# Nanobody substitutions against a lactococcin A immunity protein

The target was the lactococcin A immunity protein of Ligilactobacillus acidipiscis, or possibly one domain of it: MKRNKAAEDIAKDINSLLQDAITEDERTLLIAAKRRLDKKEYLPKIVGGLKGDLTPLATGRKLSPQVSKFYLKLLNSKYSDKGLGRGLFAVWGNSF

The starting binder was a 123-residue nanobody: QVQLQESGGGLVQAGSSLRLACAATGSISSFLYMGWYRQAPGKQRGMVAIILDDGELVYADSVKGRFTISRDNAKNTVYLQMNSLKPEDTATYYCHAVELLKGLGGTGFDAYWGQGTQVTVSS

The predicted pose of the binder on its target:
Amino acid sequence: MKRNKAAEDIAKDINSLLQDAITEDERTLLIAAKRRLDKKEYLPKIVGGLKGDLTPLATGRKLSPQVSKFYLKLLNSKYSDKGLGRGLFAVWGNSF
Amino acid sequence: QVQLQESGGGLVQAGSSLRLACAATGSISSFLYMGWYRQAPGKQRGMVAIILDDGELVYADSVKGRFTISRDNAKNTVYLQMNSLKPEDTATYYCHAVELLKGLGGTGFDAYWGQGTQVTVSS
């Protein structure tokens, strides 16, 4: 999946979740991620941050069903740093 | 510290309108989002309407077309215009705001709640 399409996919999911009956904590984290997507920040960092923010809610069994499904999607390897191409490009940029 | 003060609640007949206001101490330009939640007896507190920092509006399905949220940045106030009120809208309405924190170790957010204003809609 190309990076622009992955960003659009995640943004579409977030916009749909914001219309649902989700908790205040979930809403805050999703809006924060949406703001970073709108600013075109580096997608692997956005996804990694959002996974990290949602993990405590997941371990506490506090995720709503629809956000839990979204969280599991984010754990998929195609959304990992490796799957989104993070890291190796930065090393190449520093080789000069 | 941000404080939120609600006003505009009351007892009205079904089909009537009310306008809620929420005044904030300090600038609301730093809020990630601000808006209204409500809680009826025996139910969980739920989102009614919020306005995001970029001006985007989000409404609960049950109030779409009847309620309108707006913001006046100069007055640090968010309004909820409630039209065509139904008995099912009876609840305590709470102003809610979330602020991004910068320069602090750890957490990125503070959440604020007003004390609530009662809206009662009789049939």

The site was a helical surface of the target, where Thr28, Leu29, Ile31 and Ala32 formed an uncharged patch bordered by acidic Glu24 and Asp25 and basic Arg27, Lys34, Arg35 and Arg36. The nanobody covered it with all three CDR loops and part of its framework.

All structures and effects on binding were computed, not measured. Each mutant was made from the best design so far and compared with it. Substitutions are in the binder, numbered sequentially rather than by an antibody scheme.

## p.Asp53Gly/p.Val98Leu

The binder's Asp53, in CDR2, lay against the target's Arg35 and formed a salt bridge with it, while Val98, in CDR3, grazed the target's Thr28. The mutant was predicted to destabilize the complex severely and was dropped. No reliable binding pose emerged. Losing the charge pair or crowding position 98 could each have been responsible.

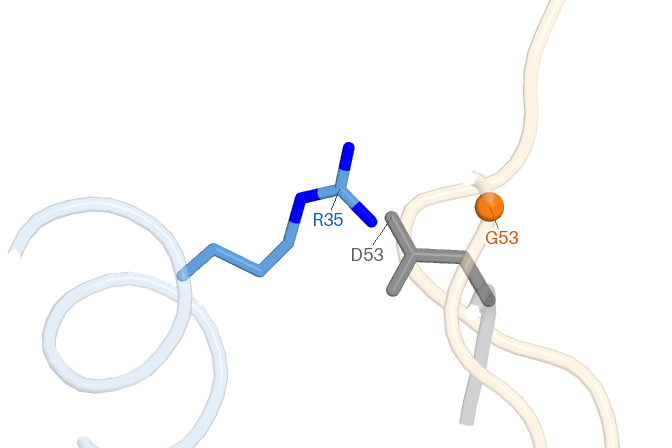
The p.Asp53Gly substitution beside Arg35, with the old side chain in gray, the new one in orange and target residues in blue. The close-ups each come from a single predicted structure, whose polar contacts are dashed; the text counts only contacts that most of the models share.

## p.Tyr59Ser/p.Gly106Arg

Tyr59, in CDR2, only brushed the target's Gln19, and Gly106, in CDR3, had no lasting contact. This mutant scored above the starting nanobody and became the best design so far. Ser59 still brushed Gln19 and Arg106 had no steady partner, so the contacts did not explain the gain.

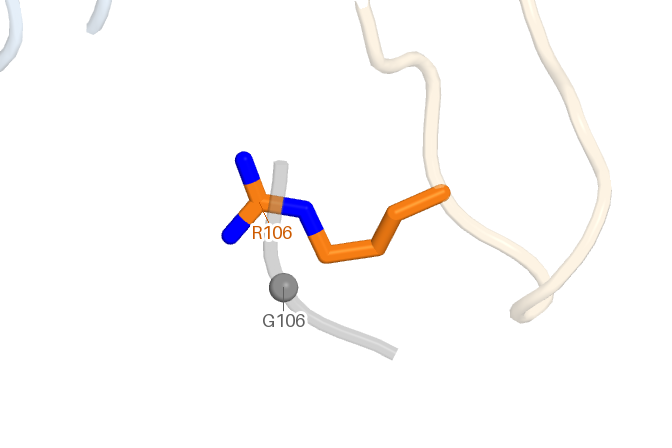
The p.Gly106Arg substitution, with the old binder laid onto the new pose and no target residue near enough to draw.

## p.Tyr33Lys/p.Val98Tyr

Tyr33, in CDR1, rested on the target's Arg27, Thr28 and Ile31 and hydrogen-bonded to Thr28, which Val98 also touched lightly. The pair was computed to be highly unfavorable and was discarded. The model could not place the binder with confidence. Lysine may have suited the surface near Arg27 poorly, or tyrosine may have been too bulky at 98.

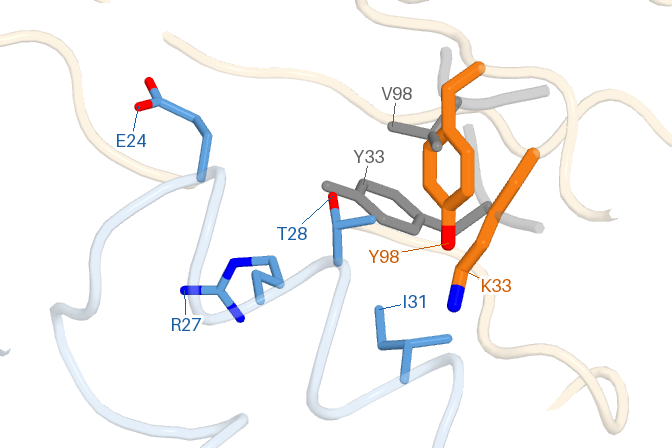
The p.Tyr33Lys/p.Val98Tyr mutant laid onto the earlier pose, with target Glu24, Arg27, Thr28 and Ile31.

## p.Leu32Ile/p.Val98Ile

Leu32, in CDR1, nestled against the target's Thr28, Ile31 and Ala32, and Val98 just reached Thr28. A much weaker binder was expected from these substitutions, and neither was kept. The nanobody adopted a different pose, with Ile32 on the target's Leu75 and Ile98 skimming its Thr55 and Tyr71. Both side chains remained hydrophobic, which suggested that shape mattered at one or both positions.

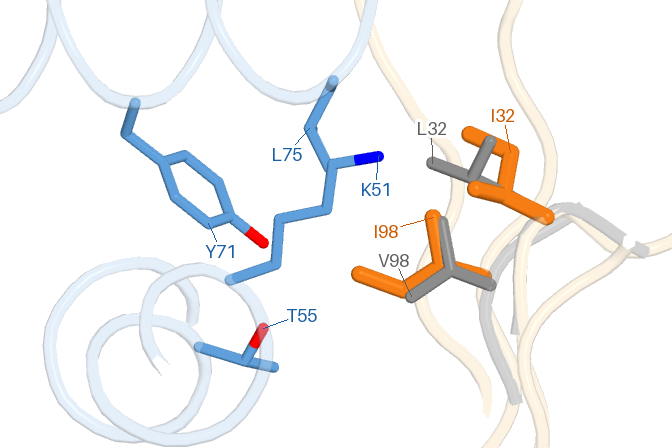
The p.Leu32Ile/p.Val98Ile substitutions, with the old binder laid onto the new pose, near target Lys51, Thr55, Tyr71 and Leu75.

## p.Phe109Tyr

Phe109, in CDR3, lay on the target's Thr28 and Ala32. Tyrosine was predicted to stabilize the complex and was carried forward. The ring stayed on Thr28, and Tyr109 gained a hydrogen bond to the target's Asp25. Pairing the added hydroxyl with a carboxylate probably outweighed the lost packing on Ala32 and between binder Val58 and target Leu18.

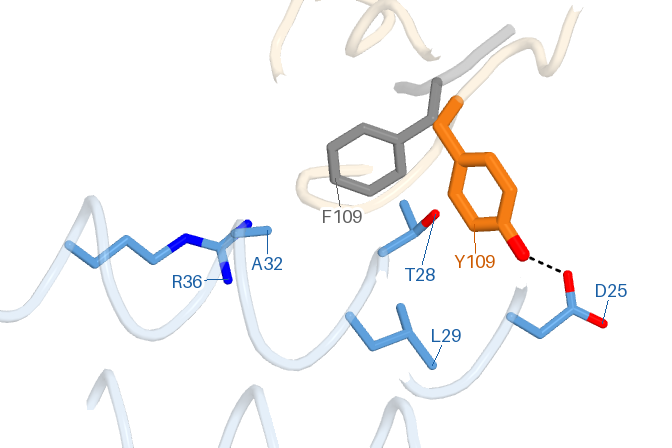
The p.Phe109Tyr substitution among target Asp25, Thr28, Leu29, Ala32 and Arg36.

## p.Lys102Pro

Lys102, in CDR3, had no regular contact with the target. The mutant scored level with the best design so far and was not adopted. Pro102 made no steady contact either, so this part of the loop apparently tolerated both a lost charge and a stiffer backbone.

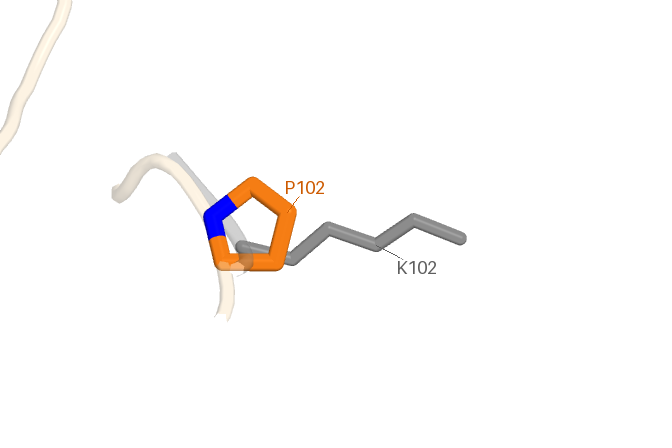
The p.Lys102Pro substitution, with no target residue close enough to show.

## p.Glu56Tyr/p.Arg106Tyr

Glu56, in CDR2, formed a salt bridge with the target's Lys34, whereas Arg106 had no fixed partner. The mutant scored far below the best design so far and was set aside. Tyr56 leaned on Lys34 and Tyr106 on the target's Gly52, while the salt bridge from framework Arg45 to target Glu24 disappeared. The new ring contacts were probably poor compensation for the lost charge pairs.

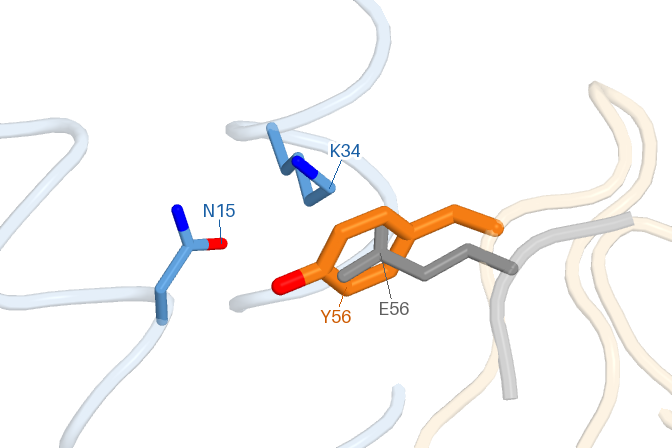
The p.Glu56Tyr substitution near target Asn15 and Lys34.

## p.Thr107Lys

Thr107, in CDR3, sat against the target's Leu29 and hydrogen-bonded to the target's Arg36 and Asp53. Lysine was computed to be unfavorable and was not retained. Those contacts gave way to a positive charge close to Arg36, and binder Tyr109 regained Ala32 but lost its bond to Asp25. Repulsion and the loss of a short, well-fitted polar group were the likely causes.

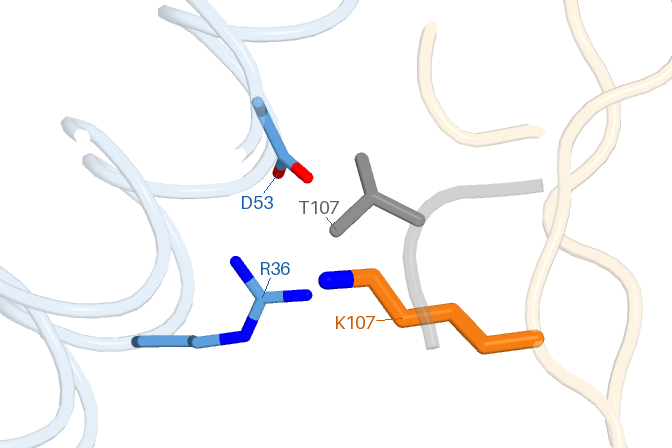
The p.Thr107Lys substitution, with the old binder laid onto the new pose, beside target Arg36 and Asp53.

## p.Tyr33Phe/p.Ser59Gly

Tyr33 contacted the target's Arg27, Thr28 and Ile31, with a hydrogen bond to Thr28, and Ser59 lay at the edge of Gln19. Predicted stability was essentially unchanged, so the best design so far stood. Phe33 kept the packing on Thr28 and Ile31, and Gly59 still grazed Gln19. The hydroxyl at 33 seemed dispensable, though other shifts may have masked its loss: binder Asp54 paired with target Arg35, and target Glu24 traded its salt bridge with Arg45 for a hydrogen bond with Tyr37.

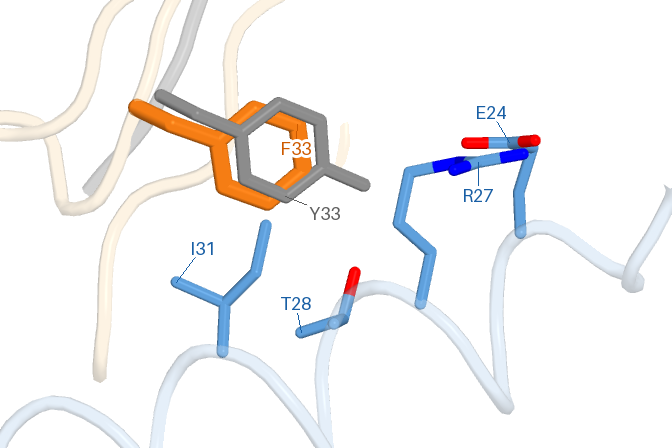
The p.Tyr33Phe substitution with target Glu24, Arg27, Thr28 and Ile31.

## p.Ile50Phe/p.Tyr109Leu

Ile50, in CDR2, lightly touched the target's Arg27 and Ile31, while Tyr109 bonded to Asp25 and rested on Thr28. This mutant was expected to be a far weaker binder and was dropped. It yielded no dependable pose. Leucine could not supply the hydrogen bond, and phenylalanine may have overfilled position 50, but the effects could not be separated.

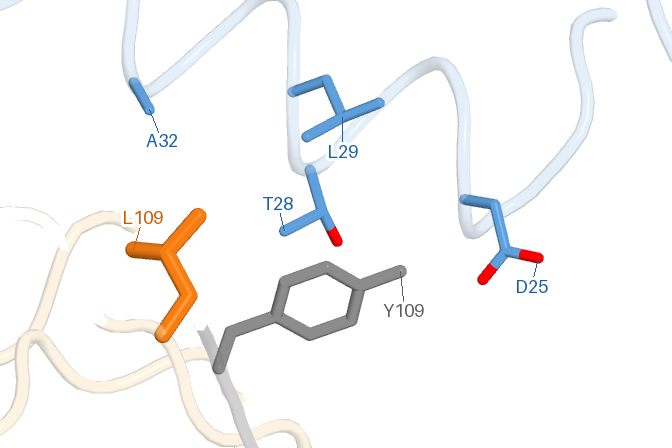
The p.Tyr109Leu substitution near target Asp25, Thr28, Leu29 and Ala32.

## p.Tyr33Gly/p.Ile50Gln

Tyr33 covered the target's Arg27, Thr28 and Ile31, and Ile50 just met Arg27 and Ile31. A large destabilization was predicted, and the mutant went no further. Its placement on the target was uncertain. Removing the ring and making its neighbor polar plausibly stripped hydrophobic cover from Ile31.

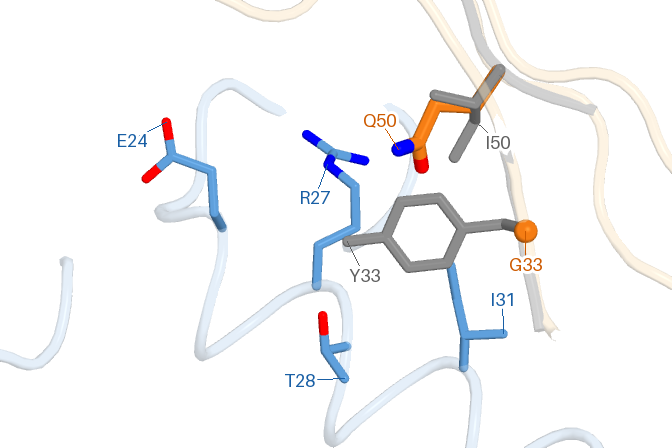
The p.Tyr33Gly/p.Ile50Gln mutant laid onto the earlier pose, with target Glu24, Arg27, Thr28 and Ile31.

## p.Leu100Phe/p.Tyr109His

Leu100, in CDR3, skimmed the target's Ala32, and Tyr109 engaged Asp25 and Thr28. The combination was computed to be strongly unfavorable and was rejected. Phe100 reached the target's Arg35, but His109 held no steady contact, and the binder lost Thr107's hydrogen bonds and Arg45's salt bridge. Histidine may have been too short to replace tyrosine, or the larger residue at 100 may have displaced the loop.

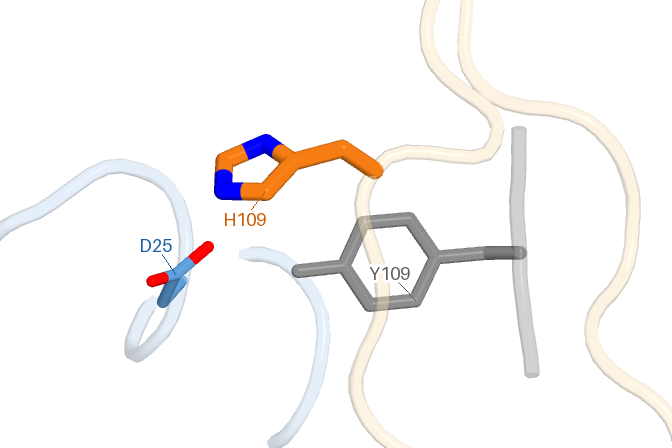
The p.Tyr109His substitution, with the old binder laid onto the new pose, near target Asp25.

## p.Asp53Glu/p.Asp54Ser

The binder's Asp53 packed and paired with the target's Arg35, while Asp54 sat near the like-charged target Asp38. The mutant was expected to be a stronger binder and became the best design so far. Glu53 preserved the salt bridge, Ser54 had no steady contact, and Val58 returned to the target's Leu18. Relief of repulsion at 54 was a plausible reason, although Glu56 now approached Asp38 and neither substitution was tested alone.

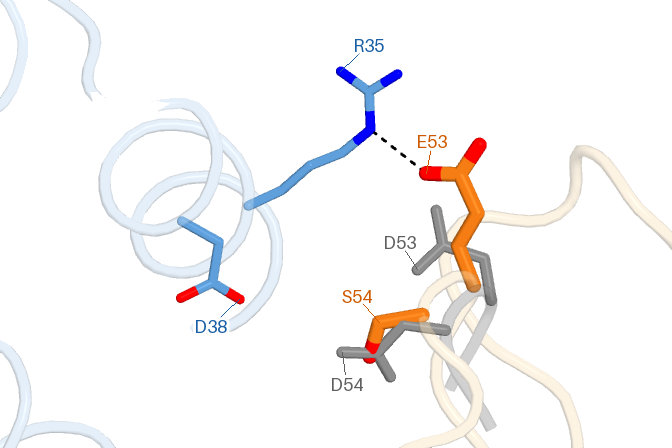
The p.Asp53Glu/p.Asp54Ser substitutions beside target Arg35 and Asp38.

## p.Tyr33Ser

Tyr33 lay across the target's Thr28 and Ile31 and hydrogen-bonded to Thr28. Serine scored far below it and was not kept. No trustworthy pose was found. Serine retained a hydroxyl without the ring, whereas the tolerated phenylalanine had done the reverse, so the ring's packing appeared to be what mattered.

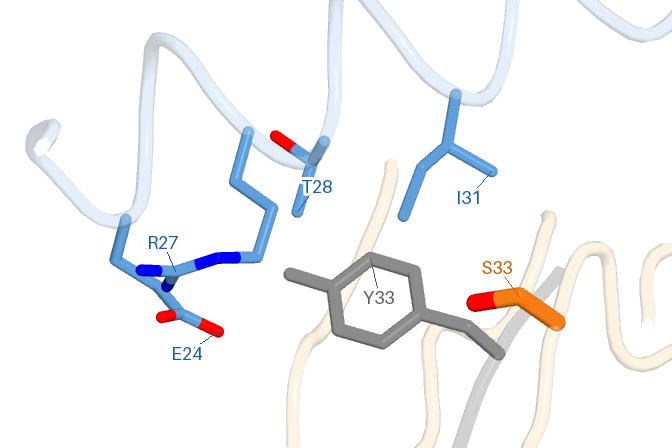
The p.Tyr33Ser substitution with target Glu24, Arg27, Thr28 and Ile31.

## p.Ser59Asp

Ser59 made only glancing contact with the target's Gln19. Aspartate was computed to be about neutral, and serine stayed. Asp59 touched Gln19 just as lightly, and binder Leu100 picked up packing on target Arg35. Position 59 was probably too peripheral for the added charge to matter.

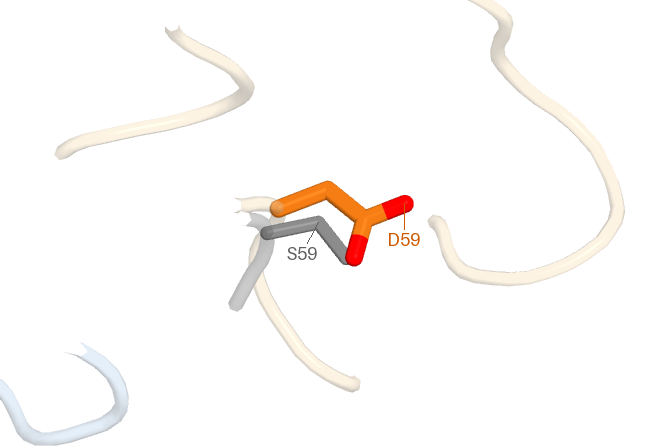
The p.Ser59Asp substitution, with no target residue within drawing range.

## p.Leu52Tyr/p.Arg106His

Leu52, in CDR2, fitted against the target's Ile31 and Lys34, and Arg106 by now rested on its Pro56. The pair was predicted to destabilize the complex greatly and was discarded. The pose shifted: Tyr52 contacted the target's Leu18, Arg27 and Ile31, hydrogen-bonding to Arg27 and the Leu18 backbone, while His106 had no steady partner. The Glu56 salt bridge was lost, as was packing by binder Leu32 and Met47. The larger ring may have gained its contacts by pushing the rest out of register.

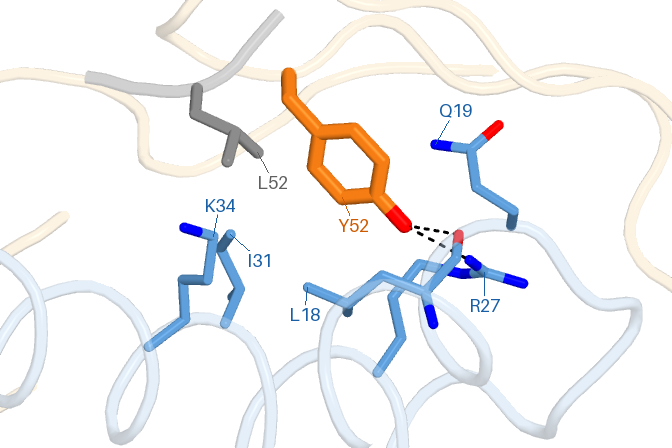
The p.Leu52Tyr substitution among target Leu18, Gln19, Arg27, Ile31 and Lys34.

## The resulting design

The overall best was p.Asp53Glu/p.Asp54Ser/p.Tyr59Ser/p.Gly106Arg/p.Phe109Tyr, which scored far above the starting nanobody and had a confidently predicted interface.

Its sequence was: QVQLQESGGGLVQAGSSLRLACAATGSISSFLYMGWYRQAPGKQRGMVAIILESGELVSADSVKGRFTISRDNAKNTVYLQMNSLKPEDTATYYCHAVELLKGLGRTGYDAYWGQGTQVTVSS

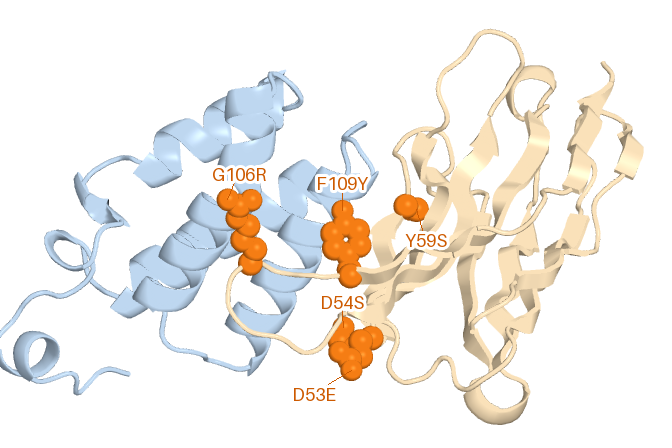
The whole final complex, with the target in pale blue, the binder in pale orange and side chains that differ from the start as orange spheres.

## What the target wants from a binder

The predictions favored close hydrophobic cover of the target's Thr28, Ile31 and Ala32, provided by an aromatic ring at binder position 33 and leucines at 32 and 52. In CDR3 they favored Tyr109, reaching the target's Asp25, and the short, polar Thr107, bonding to the target's Arg36 and Asp53.

Around that core, the favored design matched the target's charges. Acidic binder residues at 53 and 56 met Arg35 and Lys34, framework Arg45 met Glu24, and a neutral residue replaced the acid at 54 that had faced Asp38. Binder position 102 accepted proline, and 59 accepted several small residues.

The clearest things to avoid were losing the ring at 33 and placing lysine at 107, beside the target's Arg36. Mutants that enlarged Val98, replaced Leu32, Ile50, Leu52 or Arg106, removed the acid at 53 or 56, or put leucine or histidine at 109 were also predicted to bind much more weakly, but each carried two substitutions, so those cautions were less certain.